# A minibinder against a putative phage-related protein

The binder covers a surface of strands, adjoining loops and a C-terminal helix on its target, a putative phage-related protein from Gammaproteobacteria. Much of this surface is aliphatic or aromatic, with some polar and charged groups. The 92-residue minibinder pairs its first strand with a target strand and lays its second helix across the target's sheet.

Target sequence: MHRGNAIADVVTIHSEAHCYEIKGDKDKIARLTRQGDFYNKVFSKITLVTTQRKLQEALEKTPKFWGIVVAYEIRGIVKFKYVRKTSTNPFFNKELALATLWKSELTNVNEELSLDIPEKINKRDFALELSERMNKIQTNRWIAESLLSRLA

Starting binder sequence: MLLIHKESENDWAVLMRVRNDDTGDVISYLITLHFEGGKVYLTLKASDSDEEEEYEYPVPPSSVSSSAAKAKAVFEILISLYFRLKREMSRR

Backbone model:
Amino acid sequence: MHRGNAIADVVTIHSEAHCYEIKGDKDKIARLTRQGDFYNKVFSKITLVTTQRKLQEALEKTPKFWGIVVAYEIRGIVKFKYVRKTSTNPFFNKELALATLWKSELTNVNEELSLDIPEKINKRDFALELSERMNKIQTNRWIAESLLSRLA
Amino acid sequence: MLLIHKESENDWAVLMRVRNDDTGDVISYLITLHFEGGKVYLTLKASDSDEEEEYEYPVPPSSVSSSAAKAKAVFEILISLYFRLKREMSRR
Repeated sequence: MHRGNAIADVVTIHSEAHCYEIKGDKDKIARLTRQGDFYNKVFSKITLVTTQRKLQEALEKTPKFWGIVVAYEIRGIVKFKYVRKTSTNPFFNKELALATLWKSELTNVNEELSLDIPEKINKRDFALELSERMNKIQTNRWIAESLLSRLA
Repeated sequence: MLLIHKESENDWAVLMRVRNDDTGDVISYLITLHFEGGKVYLTLKASDSDEEEEYEYPVPPSSVSSSAAKAKAVFEILISLYFRLKREMSRR
């Protein structure tokens, strides 16, 4: 599919979802192993927000493409130290990311984008078909919107 | 966890999950932010409540000078809100 003249649509869709994980002094950085595996499949940008006490462990235990920010509080005001810049996740893959959604969520993407994929299809093949019709920006947007809709 | 999604130039949707460290209970929040007239308007809705709360935050001109500046302002507002919500959970 080519959208050579759909510049306005691309501008409105091009924002990326950004996942922030927050680990305070009472949290265990070790829990990031399983959470991080999911985040690395799904999000193109991931940042850890943590504390000075946890910073060294965070640097050791997170992939280098994750950003790291130290947050601390002075007189009720939260301050920030930006330790490592967030880079684009080199392992992000559209098909794998879409496969993390529920089939009902893939159905919603198909309908909202008017892609007309036959829905009598297993979930893995559905994610593949969608991935061939969506760019990375659209994919990140729809994953974020699907996750947000789970709360509504 | 905090998932931030920019919906348009001035509009953001956010999923924030806050865990009570004493009980292990997690409350999810749906948050929207809207930039207008030198302010950010924030709505906050907890998954266990039917009611939305609304807040206004003044933002300096430097915070709206670029998309990157707006994203940074959004992030800093949300992390400050996270700490406030975390403290409110602890007083119970």

All structures and binding changes described here come from computation, and none has been measured. Each mutant is compared with the parent sequence, the best design up to that point.

## 1. Leu30 to Ala

Leu30, in the binder's third strand, only grazes target Leu148. Substituting Ala is predicted to weaken binding. Alanine makes no lasting target contact, and the larger leucine may help support the binder's own fold.

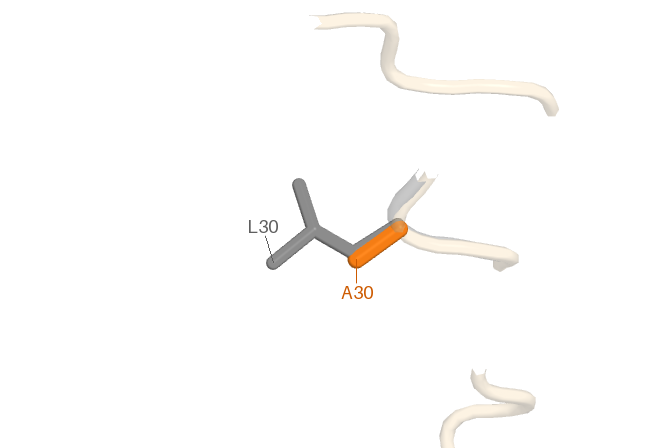
Leu30 to Ala, with the old binder overlaid on the new pose, the old side chain gray and the new orange; target residues, blue in close-ups, are too distant to appear here. In every panel, a dashed line is a polar contact in that particular model; the text counts only contacts that most of the models share.

## 2. Ile79 to Met

Ile79, in the binder's second helix, rests against target Ile22, Val49 and Phe80. With Met, predicted binding is essentially unchanged, and the parent sequence stands. Methionine reaches the same residues, while binder Leu3 adds contact with target Cys19. The patch seems to accept either hydrophobic shape.

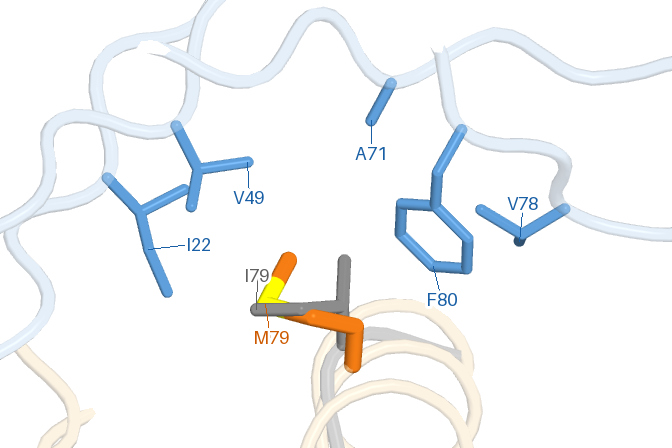
Ile79 to Met, with target Ile22, Val49, Ala71, Val78 and Phe80.

## 3. Leu15 to Ile

From the binder's second strand, Leu15 meets target Leu151. Its isomer Ile brings a large predicted loss. The side chain now contacts target Leu148, the pose shifts, and binder Leu2 loses its backbone hydrogen bond to target Tyr20. Branching nearer the backbone may disturb the packing that positions the binder.

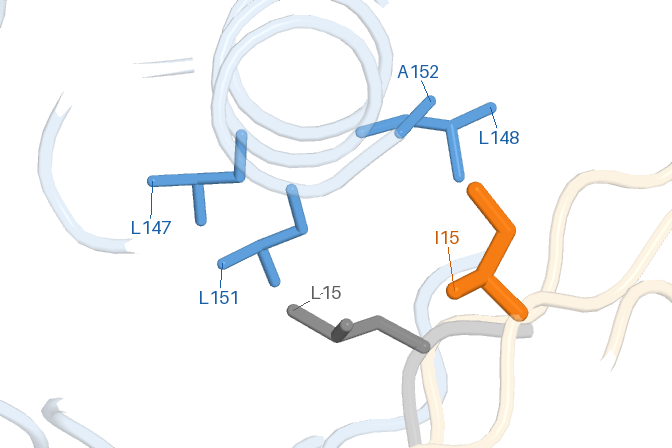
Leu15 to Ile, with target Leu147, Leu148, Leu151 and Ala152.

## 4. Leu3 to Phe

Leu3, in the binder's first strand, nestles among target Phe43, Ala144 and Leu147. Predicted affinity decreases with Phe. The ring keeps only a glancing contact with Leu147, suggesting that it is too bulky for this pocket.

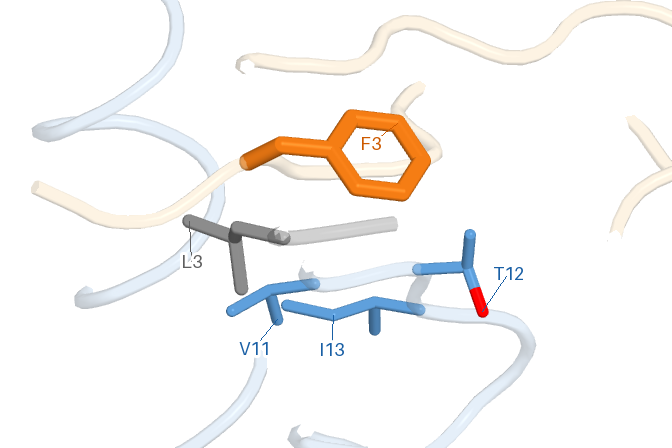
Leu3 to Phe, with the old binder overlaid on the new pose and target Val11, Thr12 and Ile13 drawn.

## 5. Phe75 to Trp

Phe75, in the binder's second helix, lies among target Tyr20, Val49, Val69, Phe80 and Tyr82. Trp is predicted to destabilize the complex severely. No reliable pose emerges, so its contacts are unknown, though the larger indole may overfill the site.

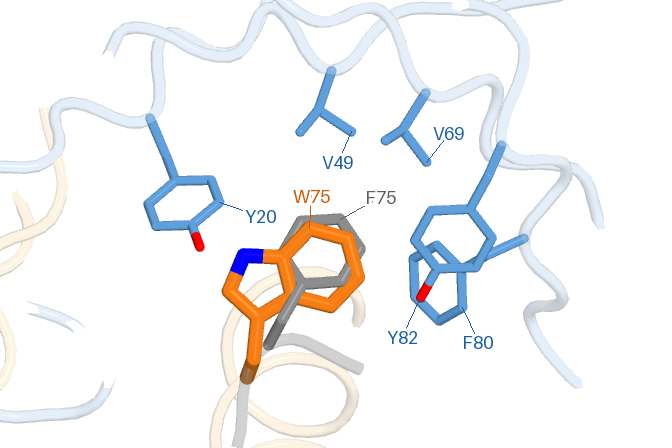
Phe75 to Trp, with target Tyr20, Val49, Val69, Phe80 and Tyr82.

## 6. Tyr29 to Gln

Tyr29, in the binder's third strand, brushes target Leu151. Predicted binding is reduced when Gln replaces it. Glutamine has no persistent target contact, but losing so faint an interaction hardly explains the result.

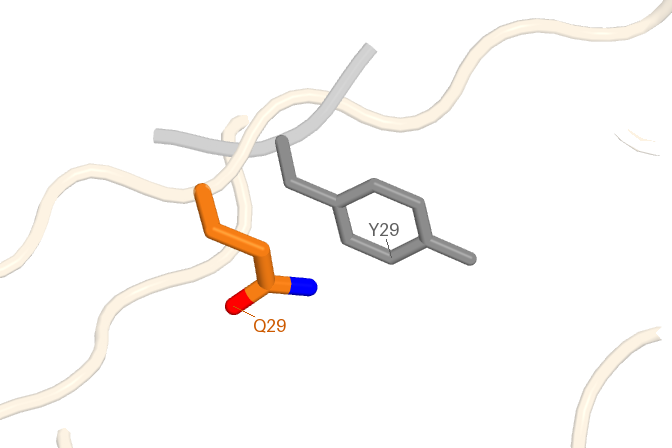
Tyr29 to Gln, with no target residue near enough to draw.

## 7. Met1 to Ile

Met1 begins the binder's first strand and touches target Cys19 and Tyr39. With Ile, predicted affinity decreases sharply. In a shifted pose, its backbone pairs with target Ala8 and Asp9, and binder Leu2 separates from target Tyr20. Flexible methionine probably suits the original arrangement better than a β-branched residue does.

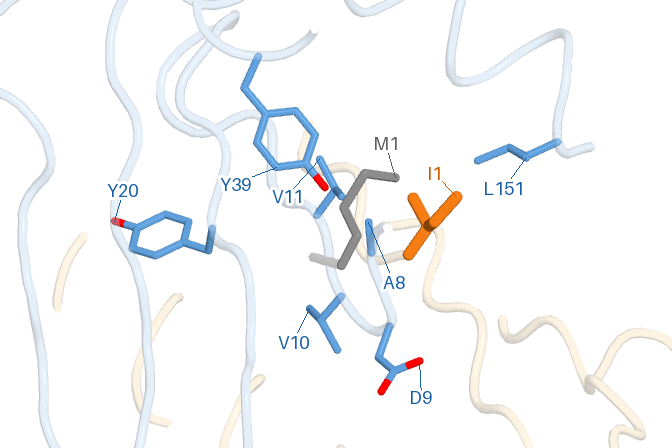
Met1 to Ile, with target residues including Ala8, Asp9, Tyr39 and Leu151.

## 8. Glu7 to Arg

Glu7, further along the binder's first strand, has no consistent target partner. Arg is predicted to strengthen binding, and this mutant becomes the parent sequence. Arg7 forms a salt bridge with target Glu145, which also gains packing and a hydrogen bond from binder His5. The likely benefit is an opposite charge replacing a like one near this carboxylate.

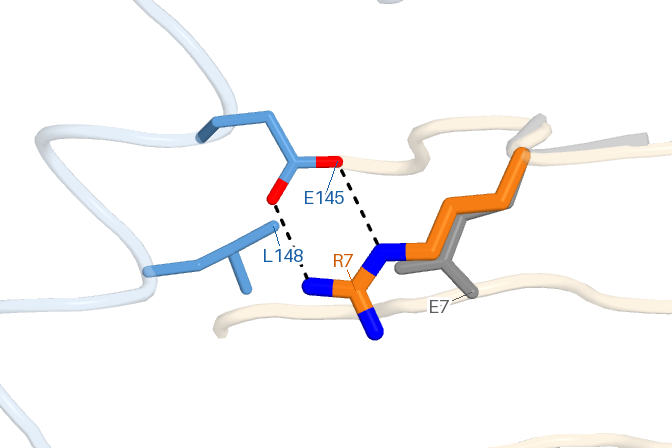
Glu7 to Arg, with target Glu145 and Leu148.

## 9. Glu9 to Pro

Glu9 sits in a binder loop, just within reach of target Thr12. Pro leaves predicted affinity about the same and is not retained. It holds no steady contact with the target, so the glutamate probably contributes little.

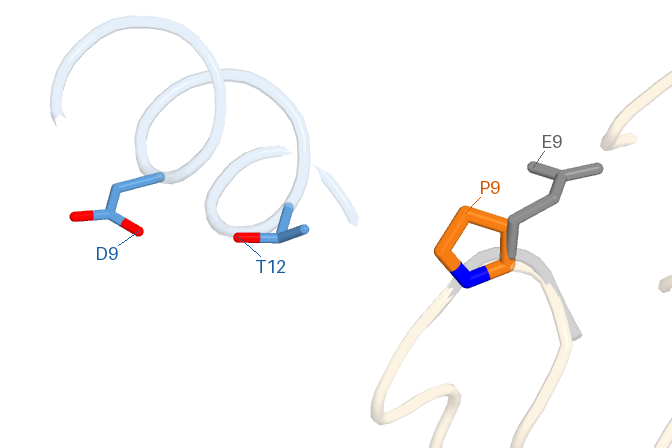
Glu9 to Pro, with target Asp9 and Thr12.

## 10. Leu3 to Glu

In the current parent sequence, Leu3 contacts target Cys19, Phe43, Ala144 and Leu147. Glu is predicted to weaken binding greatly. It merely skims Leu147, the pose moves, and binder His5 loses its packing against target Arg141 and Glu145. Burying a carboxylate in this nonpolar pocket is probably costly. Taken with the Phe mutant, this suggests that both shape and hydrophobicity matter.

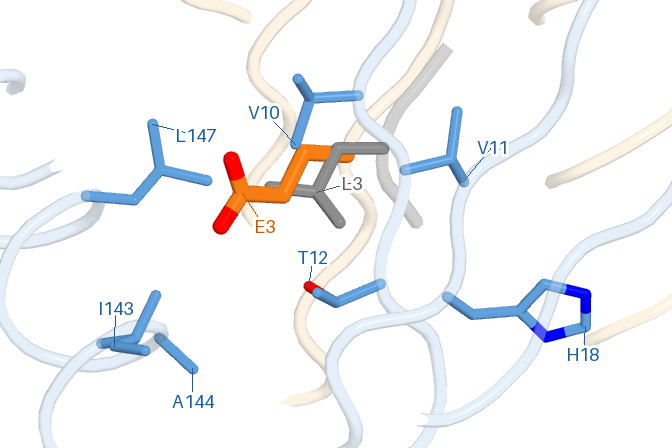
Leu3 to Glu, with target residues including His18, Ile143, Ala144 and Leu147.

## 11. Phe75 to Ile

Binder Phe75 occupies the target pocket lined by Tyr20, Val49, Val69, Phe80 and Tyr82. Changing it to Ile gives a predicted loss. Of those contacts only Tyr20 remains, although binder Leu2 now reaches target Ile22. Isoleucine seems too small for a site where tryptophan may be too large.

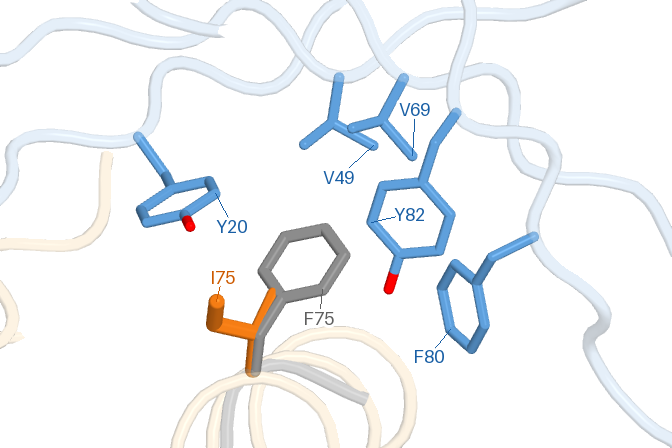
Phe75 to Ile, with target Tyr20, Val49, Val69, Phe80 and Tyr82.

## 12. Arg7 to Tyr

Binder Arg7 forms the salt bridge to target Glu145. With Tyr, predicted binding is greatly reduced. The ring lies against Glu145 but cannot pair with its charge, which supports an electrostatic role for position 7.

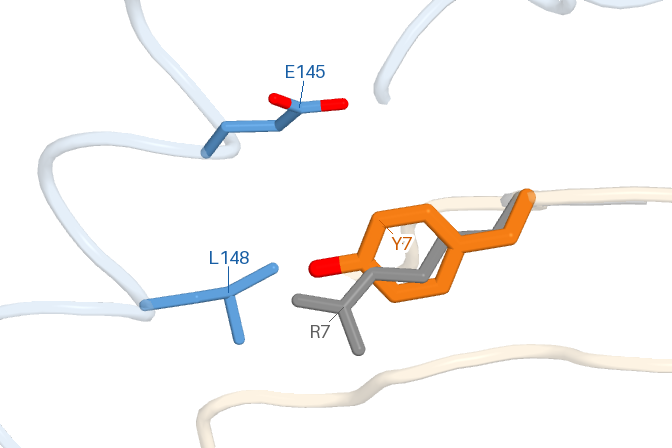
Arg7 to Tyr, with target Glu145 and Leu148.

## 13. Lys6 to Gln

Lys6, in the binder's first strand, lightly touches target Ile13 and Arg141. Gln yields a predicted gain and joins Arg7 in the parent sequence. It hydrogen-bonds to target Ser15 and, through its backbone, to Arg141, while binder Met1 gains contact with target Phe43. A neutral amide probably suits this polar spot better than a positive charge near the target's arginine.

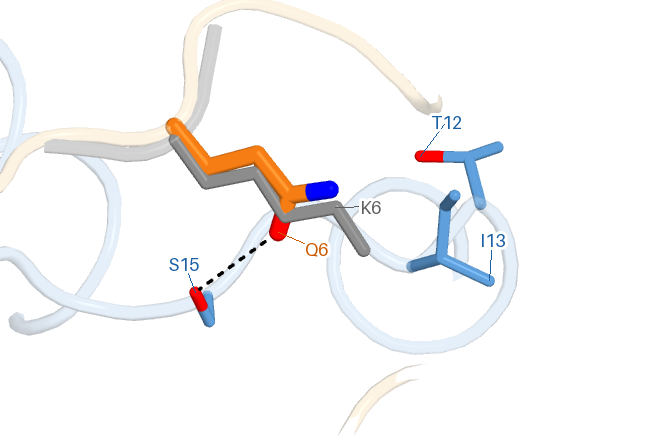
Lys6 to Gln, with target Thr12, Ile13 and Ser15.

## 14. Leu2 to Gln

Leu2, in the binder's first strand, leans on target Tyr20 and pairs with its backbone. Gln makes little difference to predicted binding and is not kept. It preserves both interactions and reaches target Ile22. Binder Met1 adds a backbone hydrogen bond to target Glu21, while binder Leu3 loses target Cys19, so the changes may cancel.

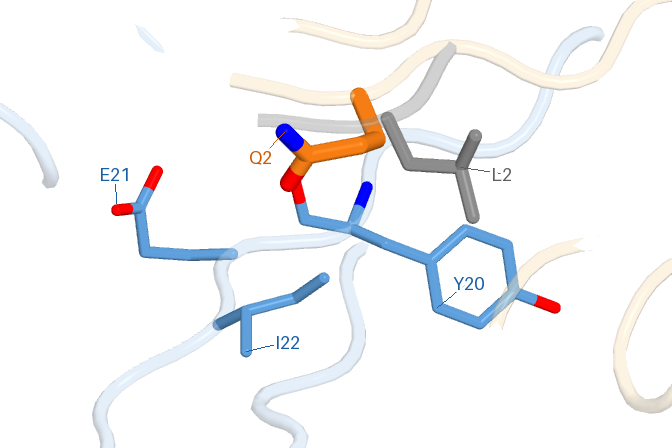
Leu2 to Gln, with target Tyr20, Glu21 and Ile22.

## 15. Leu2 to Ile

Ile next replaces binder Leu2 beside target Tyr20. Predicted affinity is about level, and Leu stays. The backbone bond survives as side-chain packing moves to target Ile22. Binder Ile79 loses its own contact with Ile22, and binder Met1 leaves target Phe43. Strand pairing may matter more here than the exact packing partner.

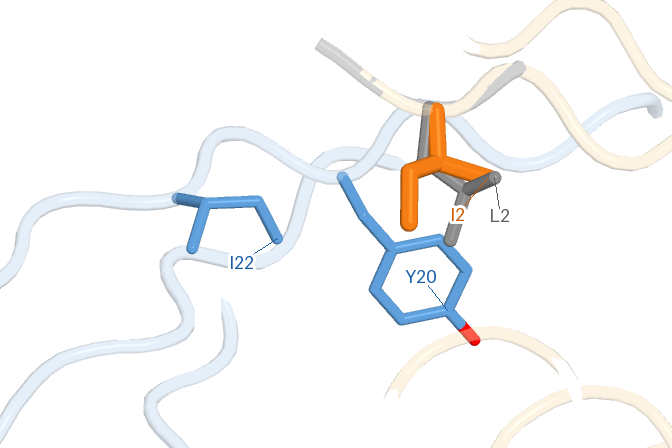
Leu2 to Ile, with target Tyr20 and Ile22.

## 16. Ser80 to Arg

Ser80, in the binder's second helix, touches target Val78. Arg is predicted to leave the complex about as stable and is not adopted. It hydrogen-bonds to the Val78 backbone and lies against target Val78 and Phe80. Losses nearby may offset this, as binder Phe83 leaves Val78 and binder Arg87 gives up its salt bridge to target Glu73.

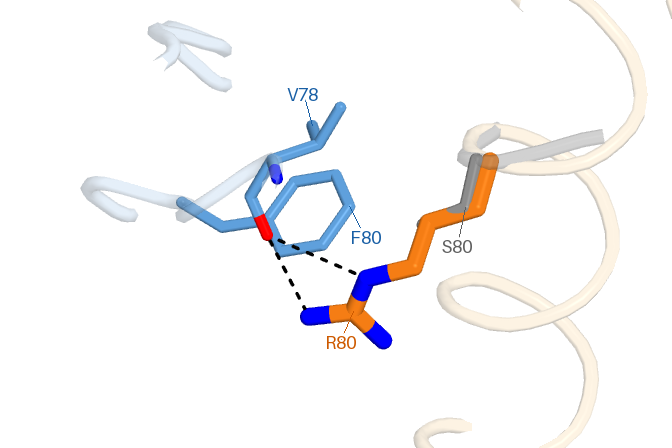
Ser80 to Arg, with target Val78 and Phe80.

## 17. Glu9 to Gly

The binder's loop residue Glu9 now makes marginal contact with target Ile13. Predicted binding is essentially unchanged by Gly, so Glu remains. Glycine only brushes target Thr12 and Ile13. As with proline, the result points to a tolerant, peripheral position.

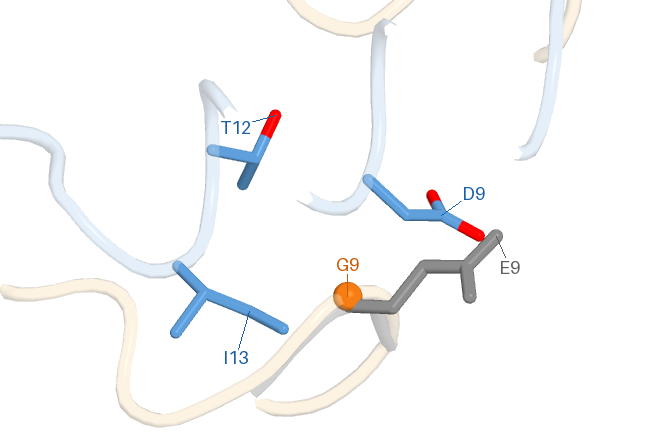
Glu9 to Gly, with target Asp9, Thr12 and Ile13.

## 18. Leu2 to Phe

Binder Leu2 engages target Tyr20 through both backbone and side chain. Phe is predicted to destabilize the complex. It keeps these interactions and adds target Ile22, but binder Ile79 loses Ile22 and binder Leu3 loses target Cys19. Each loss is tolerated separately in the other position 2 mutants, so the ring may do harm by crowding both neighbours at once.

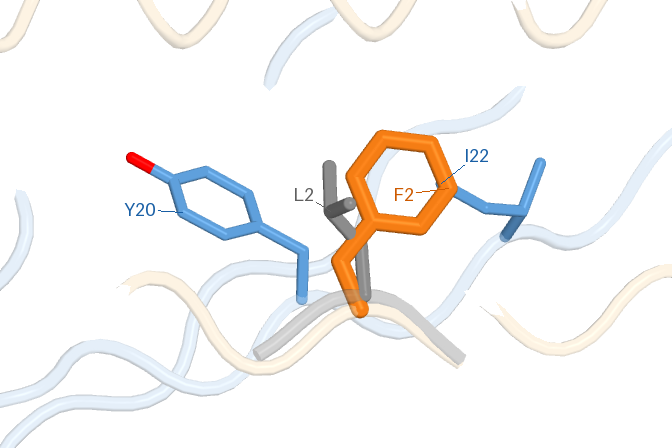
Leu2 to Phe, with target Tyr20 and Ile22.

## What the target wants from a binder

The best design carries Glu7 to Arg and Lys6 to Gln, which together give a large predicted gain over the start and a confidently modelled interface.

Final binder sequence: MLLIHQRSENDWAVLMRVRNDDTGDVISYLITLHFEGGKVYLTLKASDSDEEEEYEYPVPPSSVSSSAAKAKAVFEILISLYFRLKREMSRR

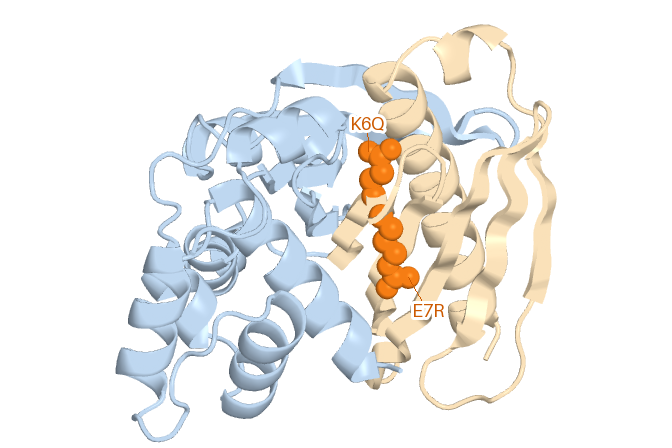
The final complex, with the target pale blue, the binder pale orange and the substituted side chains, Gln6 and Arg7, as orange spheres.

The predictions favor a binder strand that pairs through positions 2 and 4 with target Tyr20 and His18. Its hydrophobic end needs closely fitting side chains: flexible Met1 against target Tyr39 and Phe43, and Leu3 in the pocket by target Ala144 and Leu147. Its polar end does best with a neutral amide at position 6, facing target Ser15, and a positive charge at position 7, facing target Glu145. On the binder's helix, Phe75 fills the aromatic pocket, and position 79 accepts Ile or Met.

The predictions disfavor Ile at binder positions 1 and 15, aromatic rings at 2, 3 and 7, an acid at 3, and resizing Phe75. They also favor keeping Tyr29 and Leu30 despite their sparse target contacts. Binder positions 9 and 80 tolerate the substitutions tried, with no predicted gain.